The surface covered by the binder was a largely hydrophobic patch, assembled from helix, strand and loop residues and bordered by several arginines. It belonged to a coenzyme Q-binding protein COQ10 START domain-containing protein from a Planctomycetota bacterium.

The target sequence was: MYRASREFVEDQVPPEVLLDVVYDVAAYPQFVRGVRRVEVLEDDGQRVLARFTAGVAGLEFQYTLECERDERAVRWRRVAGDFRAAEGRLVHLGGQRFLYENAMDPGFAVPGFAVRFVLERSLPRLIREFRERARERVAQPGAPPGR

The starting design, a helical minibinder of 77 residues, was: SVEELEEAFEKIRKLYEKDPEKAQEEFLILLDDIMDGKFGNLSDEEVSKAFNKFLAKLDEEGRKIFKASARLYIMNQ

Co-folded model of the target and the binder:
């Protein structure tokens, strides 16, 4: 299991907006690198089960995530599809501070530095994508949700 | 452009002969560059063809390694 985490400050949006952006998985194709489609299977407002289609370089794969939220956090885990295990969370630590954690077991042989590289380089990018989307949503109230 | 992308893949293929771990790291960076639009607004088909040409010049172990690396790259987005 490869793990990566990053604590960061986001001071331009209310914390609930950032949590909403992360929970709104249906919108990911609009702004998350490589995500092409998200099919929401279940969503009761605090739990969403969704099938993702993602790709690069002519490769495409599908996986299903279960995401749960409360007032302080969004947590997710892979429940089906590619990869052996994947899980993560975004937690509001209080004030303007957040903790993003991700962990995965790819289930196939990849050199450890490559897995670490993806987690350590992709993680800052994903945090930036979420932060930028949240800032756009605040600047443009009424921007459509992903459904 | 496609030509620039194919040149970038060829640099990685040559590097793989000398330093396989470095070549894999450069490959992940190349995927970032593709997604950032460094080579222009290429279609998925254009990128796929360039990647397949690159894979075709590798031995079986190399093809397995770079396909797995690309899959790993995507799953962490």
């Amino acid at each position: 299991m490869y793990r990566a985490s990053r604590e960061f400050v986001e001071d331009q949006v209310p914390p609930e907006v950032l949590l909403d952006v992360v929970y709104d998985v249906a919108a990911y194709p609009q702004f998350v690198r490589g995500v092409r489609r998200v099919e929401v299977l279940e969503d009761d407002g605090q739990r969403v089960l969704a099938r993702f289609t993602a790709g690069v370089a002519g490769l495409e794969f599908q996986y299903t995530l279960e995401c749960e939220r409360d007032e302080r956090a969004v947590r997710w885990r892979r429940v089906a599809g590619d990869f052996r295990a994947a899980e993560g969370r975004l937690v509001h630590l209080g004030g303007q501070r957040f903790l993003y954690e991700n962990a995965m077991d790819p289930g196939f042989a990849v050199p450890g530095f490559a897995v670490r590289f993806v987690l350590e380089r992709s993680l800052p990018r994903l945090i930036r994508e979420f932060r930028e989307r949240a800032r756009e949503r605040v600047a443009q109230p009424g921007a459509p949700p992903g459904r | 452009s496609v030509e620039e992308l194919e040149e970038a893949f060829e640099k990685i293929r040559k590097l793989y002969e000398k330093d396989p771990e470095k070549a894999q790291e450069e490959f992940l960076i190349l995927l970032d560059d593709i997604m950032d639009g460094k080579f222009g607004n290429l279609s998925d088909e254009e990128v796929s063809k360039a990647f397949n040409k690159f894979l075709a010049k590798l031995d079986e172990e190399g093809r397995k390694i770079f396909k797995a690396s690309a899959r790993l790259y995507i799953m962490n987005q």

All structures and binding outcomes described here were predicted by computation rather than measured. Each trial made one or two replacements in the current lead, the best binder up to that point, and was judged against it.

In trial 1, the D32->K/M75->K variant was predicted to lose a great deal of affinity. D32, on binder helix 2, had formed salt bridges with target R33 and R125, while M75, on helix 4, had rested against target F61 and F83. The variant could not be placed reliably, so its contacts were unknown. Charge repulsion at position 32 and burial of a charge at 75 were both plausible causes.

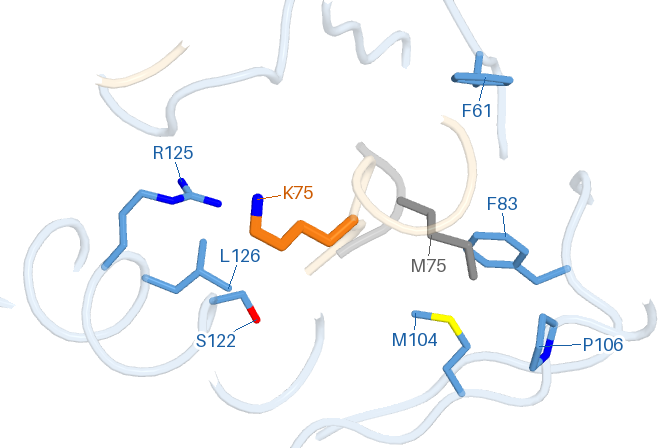
M75->K is shown near target F61, F83 and M104, with the old side chain gray, the new one orange and target residues blue. Dashes in these pictures mark polar contacts in a single prediction; the text follows the consensus of the predictions, so the two can differ.

Introducing D36->Y/R71->L in trial 2 lowered the computed affinity. On helix 2, tyrosine exchanged a salt bridge to target R33 for packing against target R33 and R125 and a hydrogen bond to target E129. On helix 4, leucine only grazed target F61, whereas arginine had paired with target D82 and lain against F108. The new contacts apparently did not repay those lost.

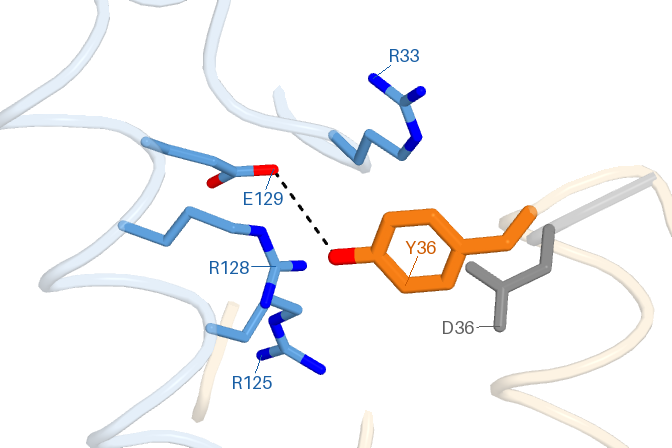
D36->Y is shown with target R33, R125 and E129.

As for A68->R in trial 3, modelled binding was essentially unaffected. The arginine, on helix 4, kept the contact with target F108 and reached the neighbouring A109, hydrogen bonding to its backbone. This loop seemed to accommodate a long, flexible side chain without rewarding it.

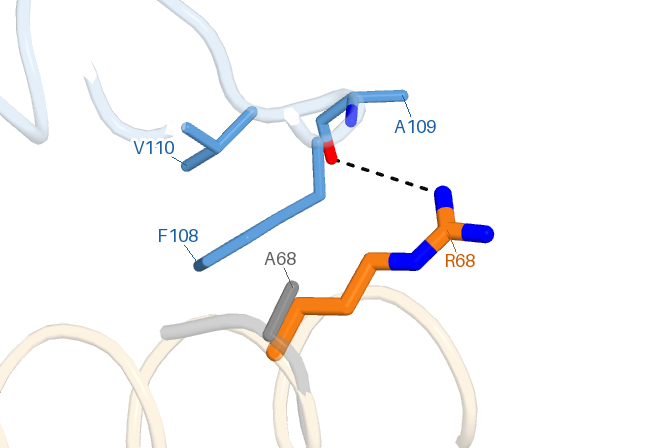
A68->R is shown beside target F108, A109 and V110.

Trial 4 tested F51->L/I74->Y, and the computed verdict was neutral for binding. Leucine on helix 3 retained little of the contact with target L59, while tyrosine on helix 4 covered target A54, G55, V56 and F61 as isoleucine had. Hydrogen bonds gained by binder S48 and N76 may have offset packing lost by binder M35 and V47.

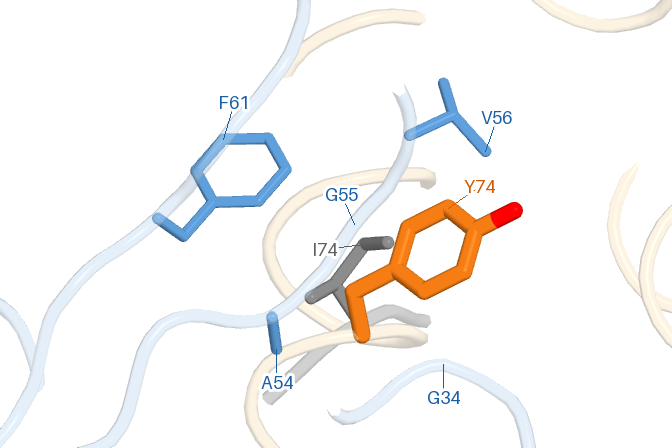
I74->Y is shown against target A54, G55, V56 and F61.

In trial 5, the binder with L72->F/Y73->R was expected to bind less avidly than the current lead. Both sites lay on helix 4. Phenylalanine stayed among target M104, V115 and V118, trading A114 for F83. Y73 had hydrogen bonded to target R33, whereas arginine brought a positive charge close to target R125. Repulsion was a likely contributor, although the bulkier residue at 72 could also have mattered.

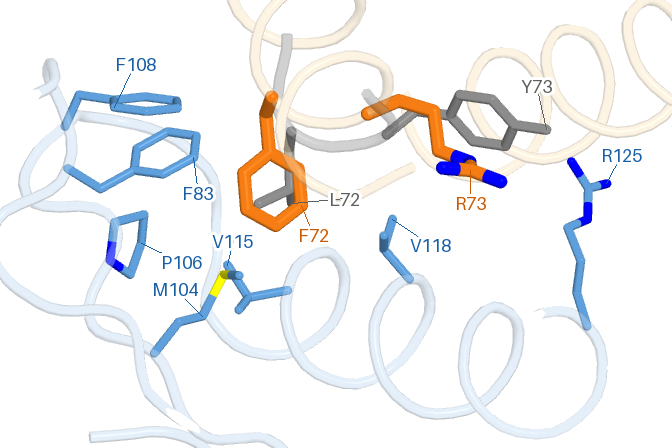
L72->F/Y73->R is shown with target F83, M104, V118 and R125.

With D32->E/A70->E in trial 6, the modelled association seemed to hold. E32 bridged target R121 and R125 instead of R33 and R125, suggesting that the arginine cluster could pair with either acid. On helix 4, E70 made fuller contact with target L59 than alanine had, without evident net benefit.

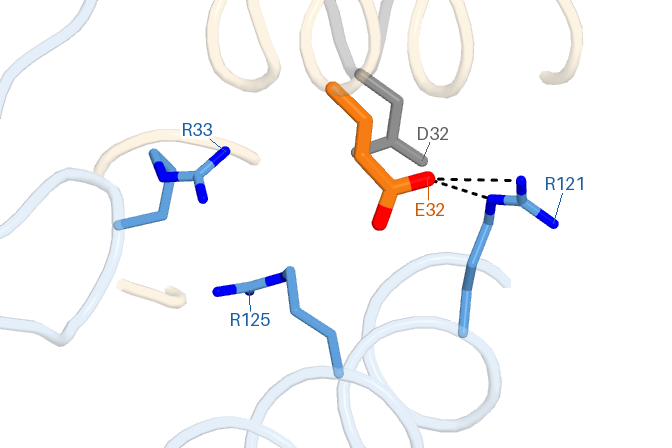
D32->E is shown among target R33, R121 and R125.

The L28->Q/M35->I variant of trial 7 was predicted to keep the affinity of the current lead. Both helix 2 positions retained their partners: target F117 and V118 for residue 28, and target R33 and V56 for residue 35. Side chains of broadly similar size apparently served about equally well.

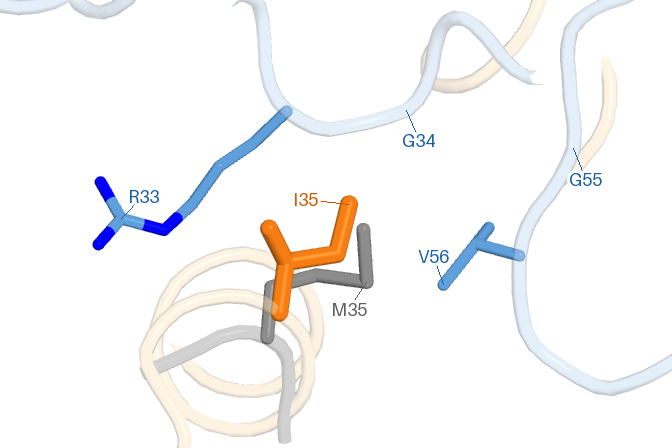
M35->I is shown beside target R33 and V56.

Introducing I29->L/D32->E in trial 8 lowered the predicted affinity. Leucine, on helix 2, met target F117 as isoleucine had, and E32 again paired with target R121 and R125. These contacts did not explain the decline. The earlier tolerance of D32->E cast suspicion on I29->L, but neither replacement was tested alone.

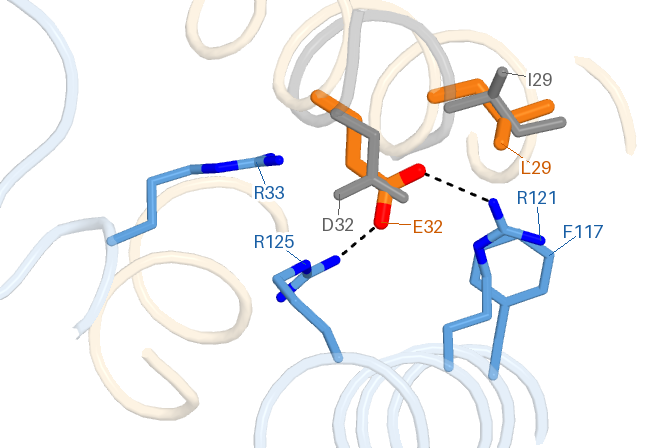
I29->L/D32->E is shown with target R33, F117, R121 and R125.

In the case of S69->L, trial 9, predicted binding improved. Serine at this helix 4 position had made no consistent contact, and leucine merely brushed target A114, while the salt bridge from binder R71 to target D82 disappeared. Direct contacts thus explained little, though leucine's greater helix propensity and hydrophobicity may have steadied the helix. This variant replaced the starting design as the current lead.

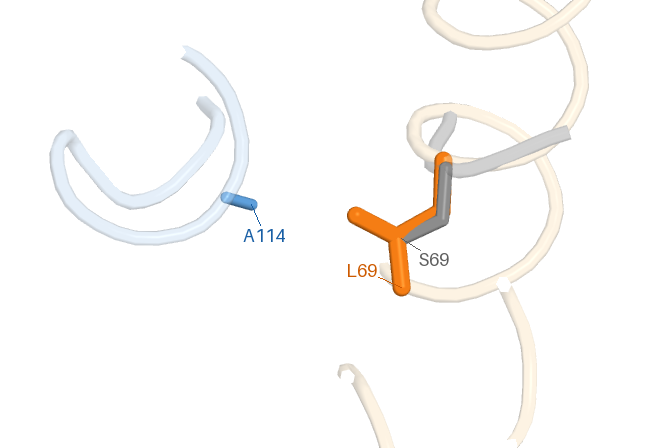
S69->L is shown near target A114.

Trial 10 examined A68->Y/L72->M, which was computed to be strongly destabilizing for binding. Where alanine had touched only target F108, tyrosine also reached F83, P106 and V110 and hydrogen bonded to the P106 backbone. Methionine kept the partners of L72 and added target F83. However, binder Q24 lost target F113, and binder R71 lost target F108. The added bulk may have shifted helix 4, so that more contacts did not mean a better fit.

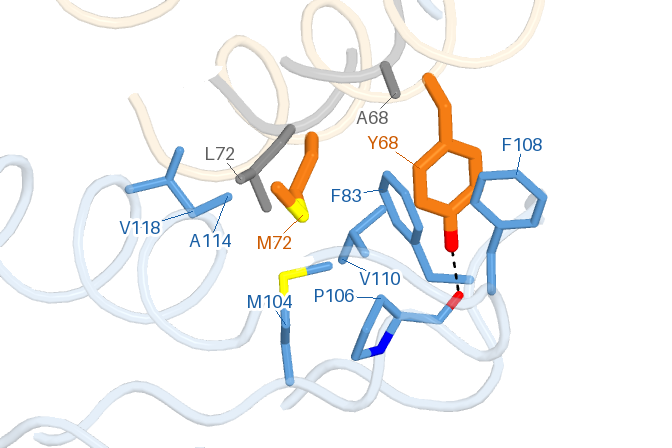
A68->Y/L72->M is shown with target F83, M104, P106 and F108.

In trial 11, the binder with D36->T was expected to bind about as avidly as the current lead. Target R33 lost its salt bridges to both binder D36 and D32, but gained a hydrogen bond to the backbone of binder M35. Binder R71 also paired again with target D82. These polar interactions appeared able to substitute for one another.

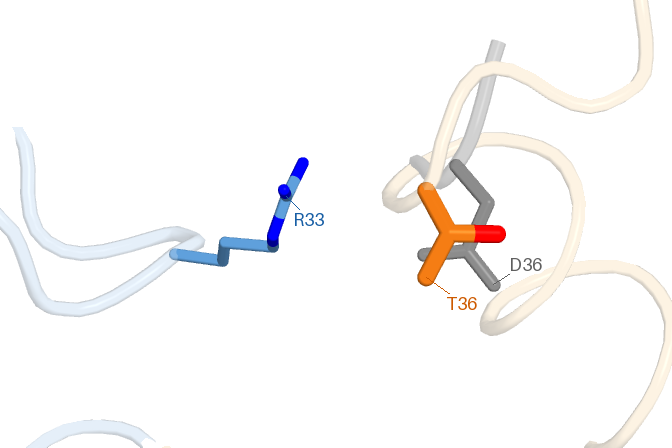
D36->T is shown beside target R33.

With E25->K/N76->A in trial 12, the modelled association seemed to improve. Lysine on helix 2 lay against target F113 and F117 just as glutamate had, suggesting that this contact depended on the aliphatic stem. On helix 4, alanine kept target V118 but gave up target M104 and a backbone hydrogen bond to target R125. Binder I29 gained target R121 and binder M75 gained target F108, while binder F51 left target L59. A smaller residue at 76 may have let the helix settle, although the two effects could not be separated. Both replacements joined S69->L in the current lead.

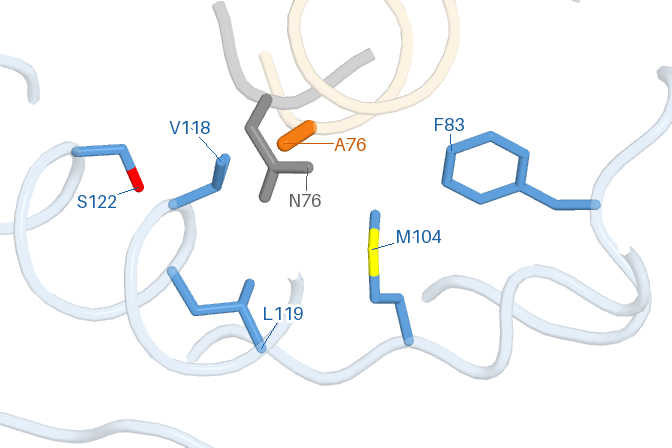
N76->A is shown with target M104, V118 and S122.

The I74->L variant of trial 13 was predicted to retain the affinity of the current lead. Both isomers covered target A54, G55, V56, L59 and F61, so the position of the side-chain branch seemed to matter little.

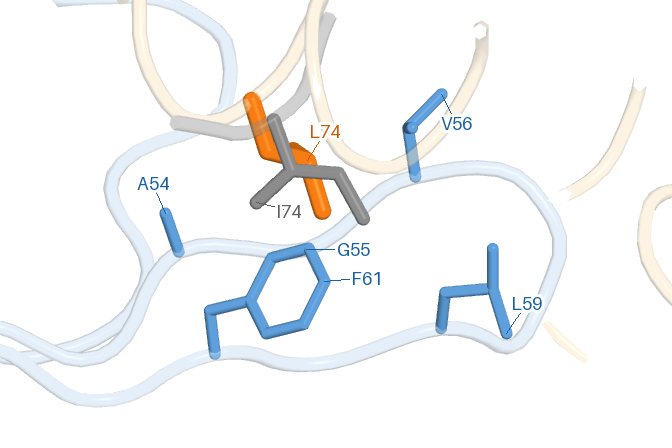
I74->L is shown against target V56, L59 and F61.

Introducing D44->E in trial 14 left the computed affinity about the same. The longer acid on helix 3 preserved the salt bridge to target R36 but no longer touched target G58, and binder I74 lost target L59. Keeping the charge pair may have been sufficient.

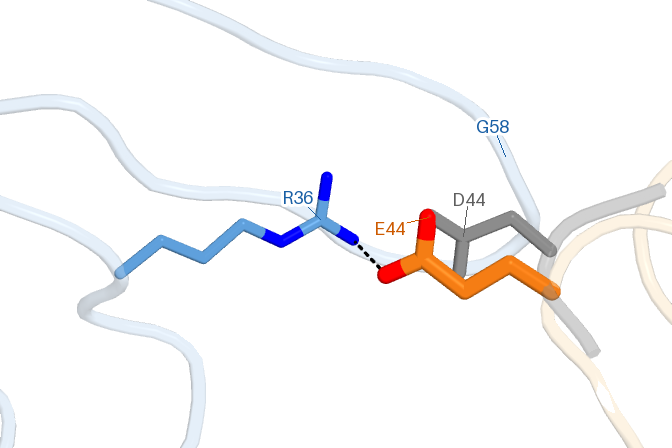
D44->E is shown with target R36 and G58.

For A70->I/I74->A in trial 15, predicted binding improved. I70 lightly touched target L59 and F61, where alanine had skimmed V56 and L59. A74 kept only target V56 and F61 of the former partners, but its backbone gained a hydrogen bond to target R78. On helix 3, binder V47 reached target G58, and binder S48 hydrogen bonded to that glycine's backbone. Moving bulk back by one helical turn may have seated the binder better, though neither replacement could be credited alone. Both were carried forward.

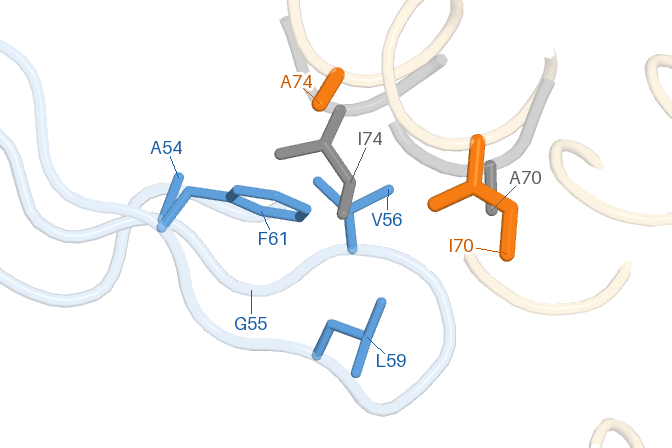
A70->I/I74->A is shown with target V56, L59 and F61.

Trial 16 tested F51->L alone, and the computed verdict was neutral for binding. F51 by then had no persistent target contact, and leucine only grazed target A57. Binder R71 gained a hydrogen bond to the backbone of target D82, while binder I29 lost target R121. As in trial 4, position 51 appeared peripheral.

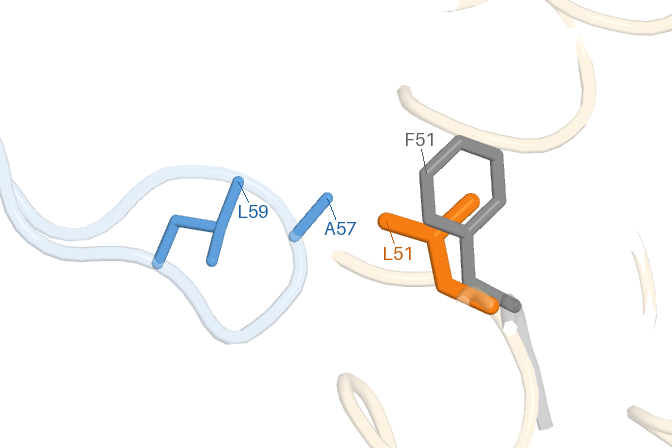
F51->L is shown near target A57 and L59.

The best design overall came from trial 15 and carried E25->K/S69->L/A70->I/I74->A/N76->A. It was predicted to bind far better than the starting design, and its interface was modelled with confidence.

Its sequence was: SVEELEEAFEKIRKLYEKDPEKAQKEFLILLDDIMDGKFGNLSDEEVSKAFNKFLAKLDEEGRKIFKALIRLYAMAQ

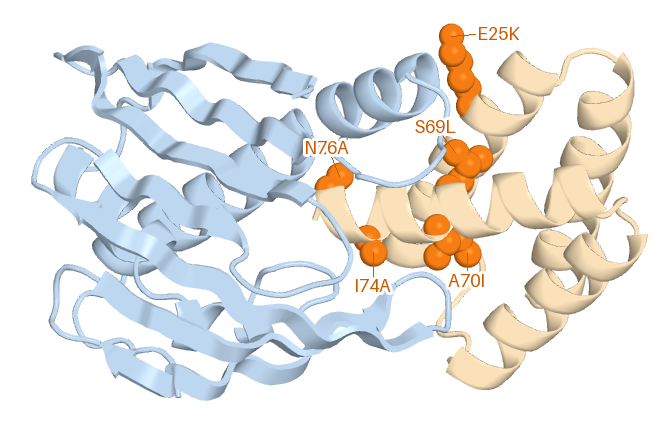
The final complex is shown with the target pale blue, the binder pale orange and the side chains that differ from the start as orange spheres.

Taken together, the predictions favored a binder that laid a closely fitted hydrophobic face of helix 4 against the target. Binder L72 sat among target M104, A114, V115 and V118, and binder M75 against target F83, M104, P106 and F108. Around these, the preferred binder combined alanines at 68, 74 and 76 with larger aliphatic residues at 69 and 70. Helix 2 covered target F113 and F117 through binder positions 21, 24, 25, 28 and 29, where long polar side chains as well as aliphatic ones supplied packing. Acids at binder positions 32, 36 and 44 met target R121, R33 and R36, respectively, although the acid at 36 was dispensable.

The changes to avoid were inferred from paired replacements and were therefore less certain. The predictions disfavored designs with positive charge at binder position 32 or 73, near the target's arginines, or with lysine at the hydrophobic position 75. They also disfavored replacing the charged residues at 36 and 71 together, combining leucine at 29 with glutamate at 32, and pairing tyrosine at 68 with methionine at 72. On this surface, they tended to favor well-distributed bulk over simply adding contacts.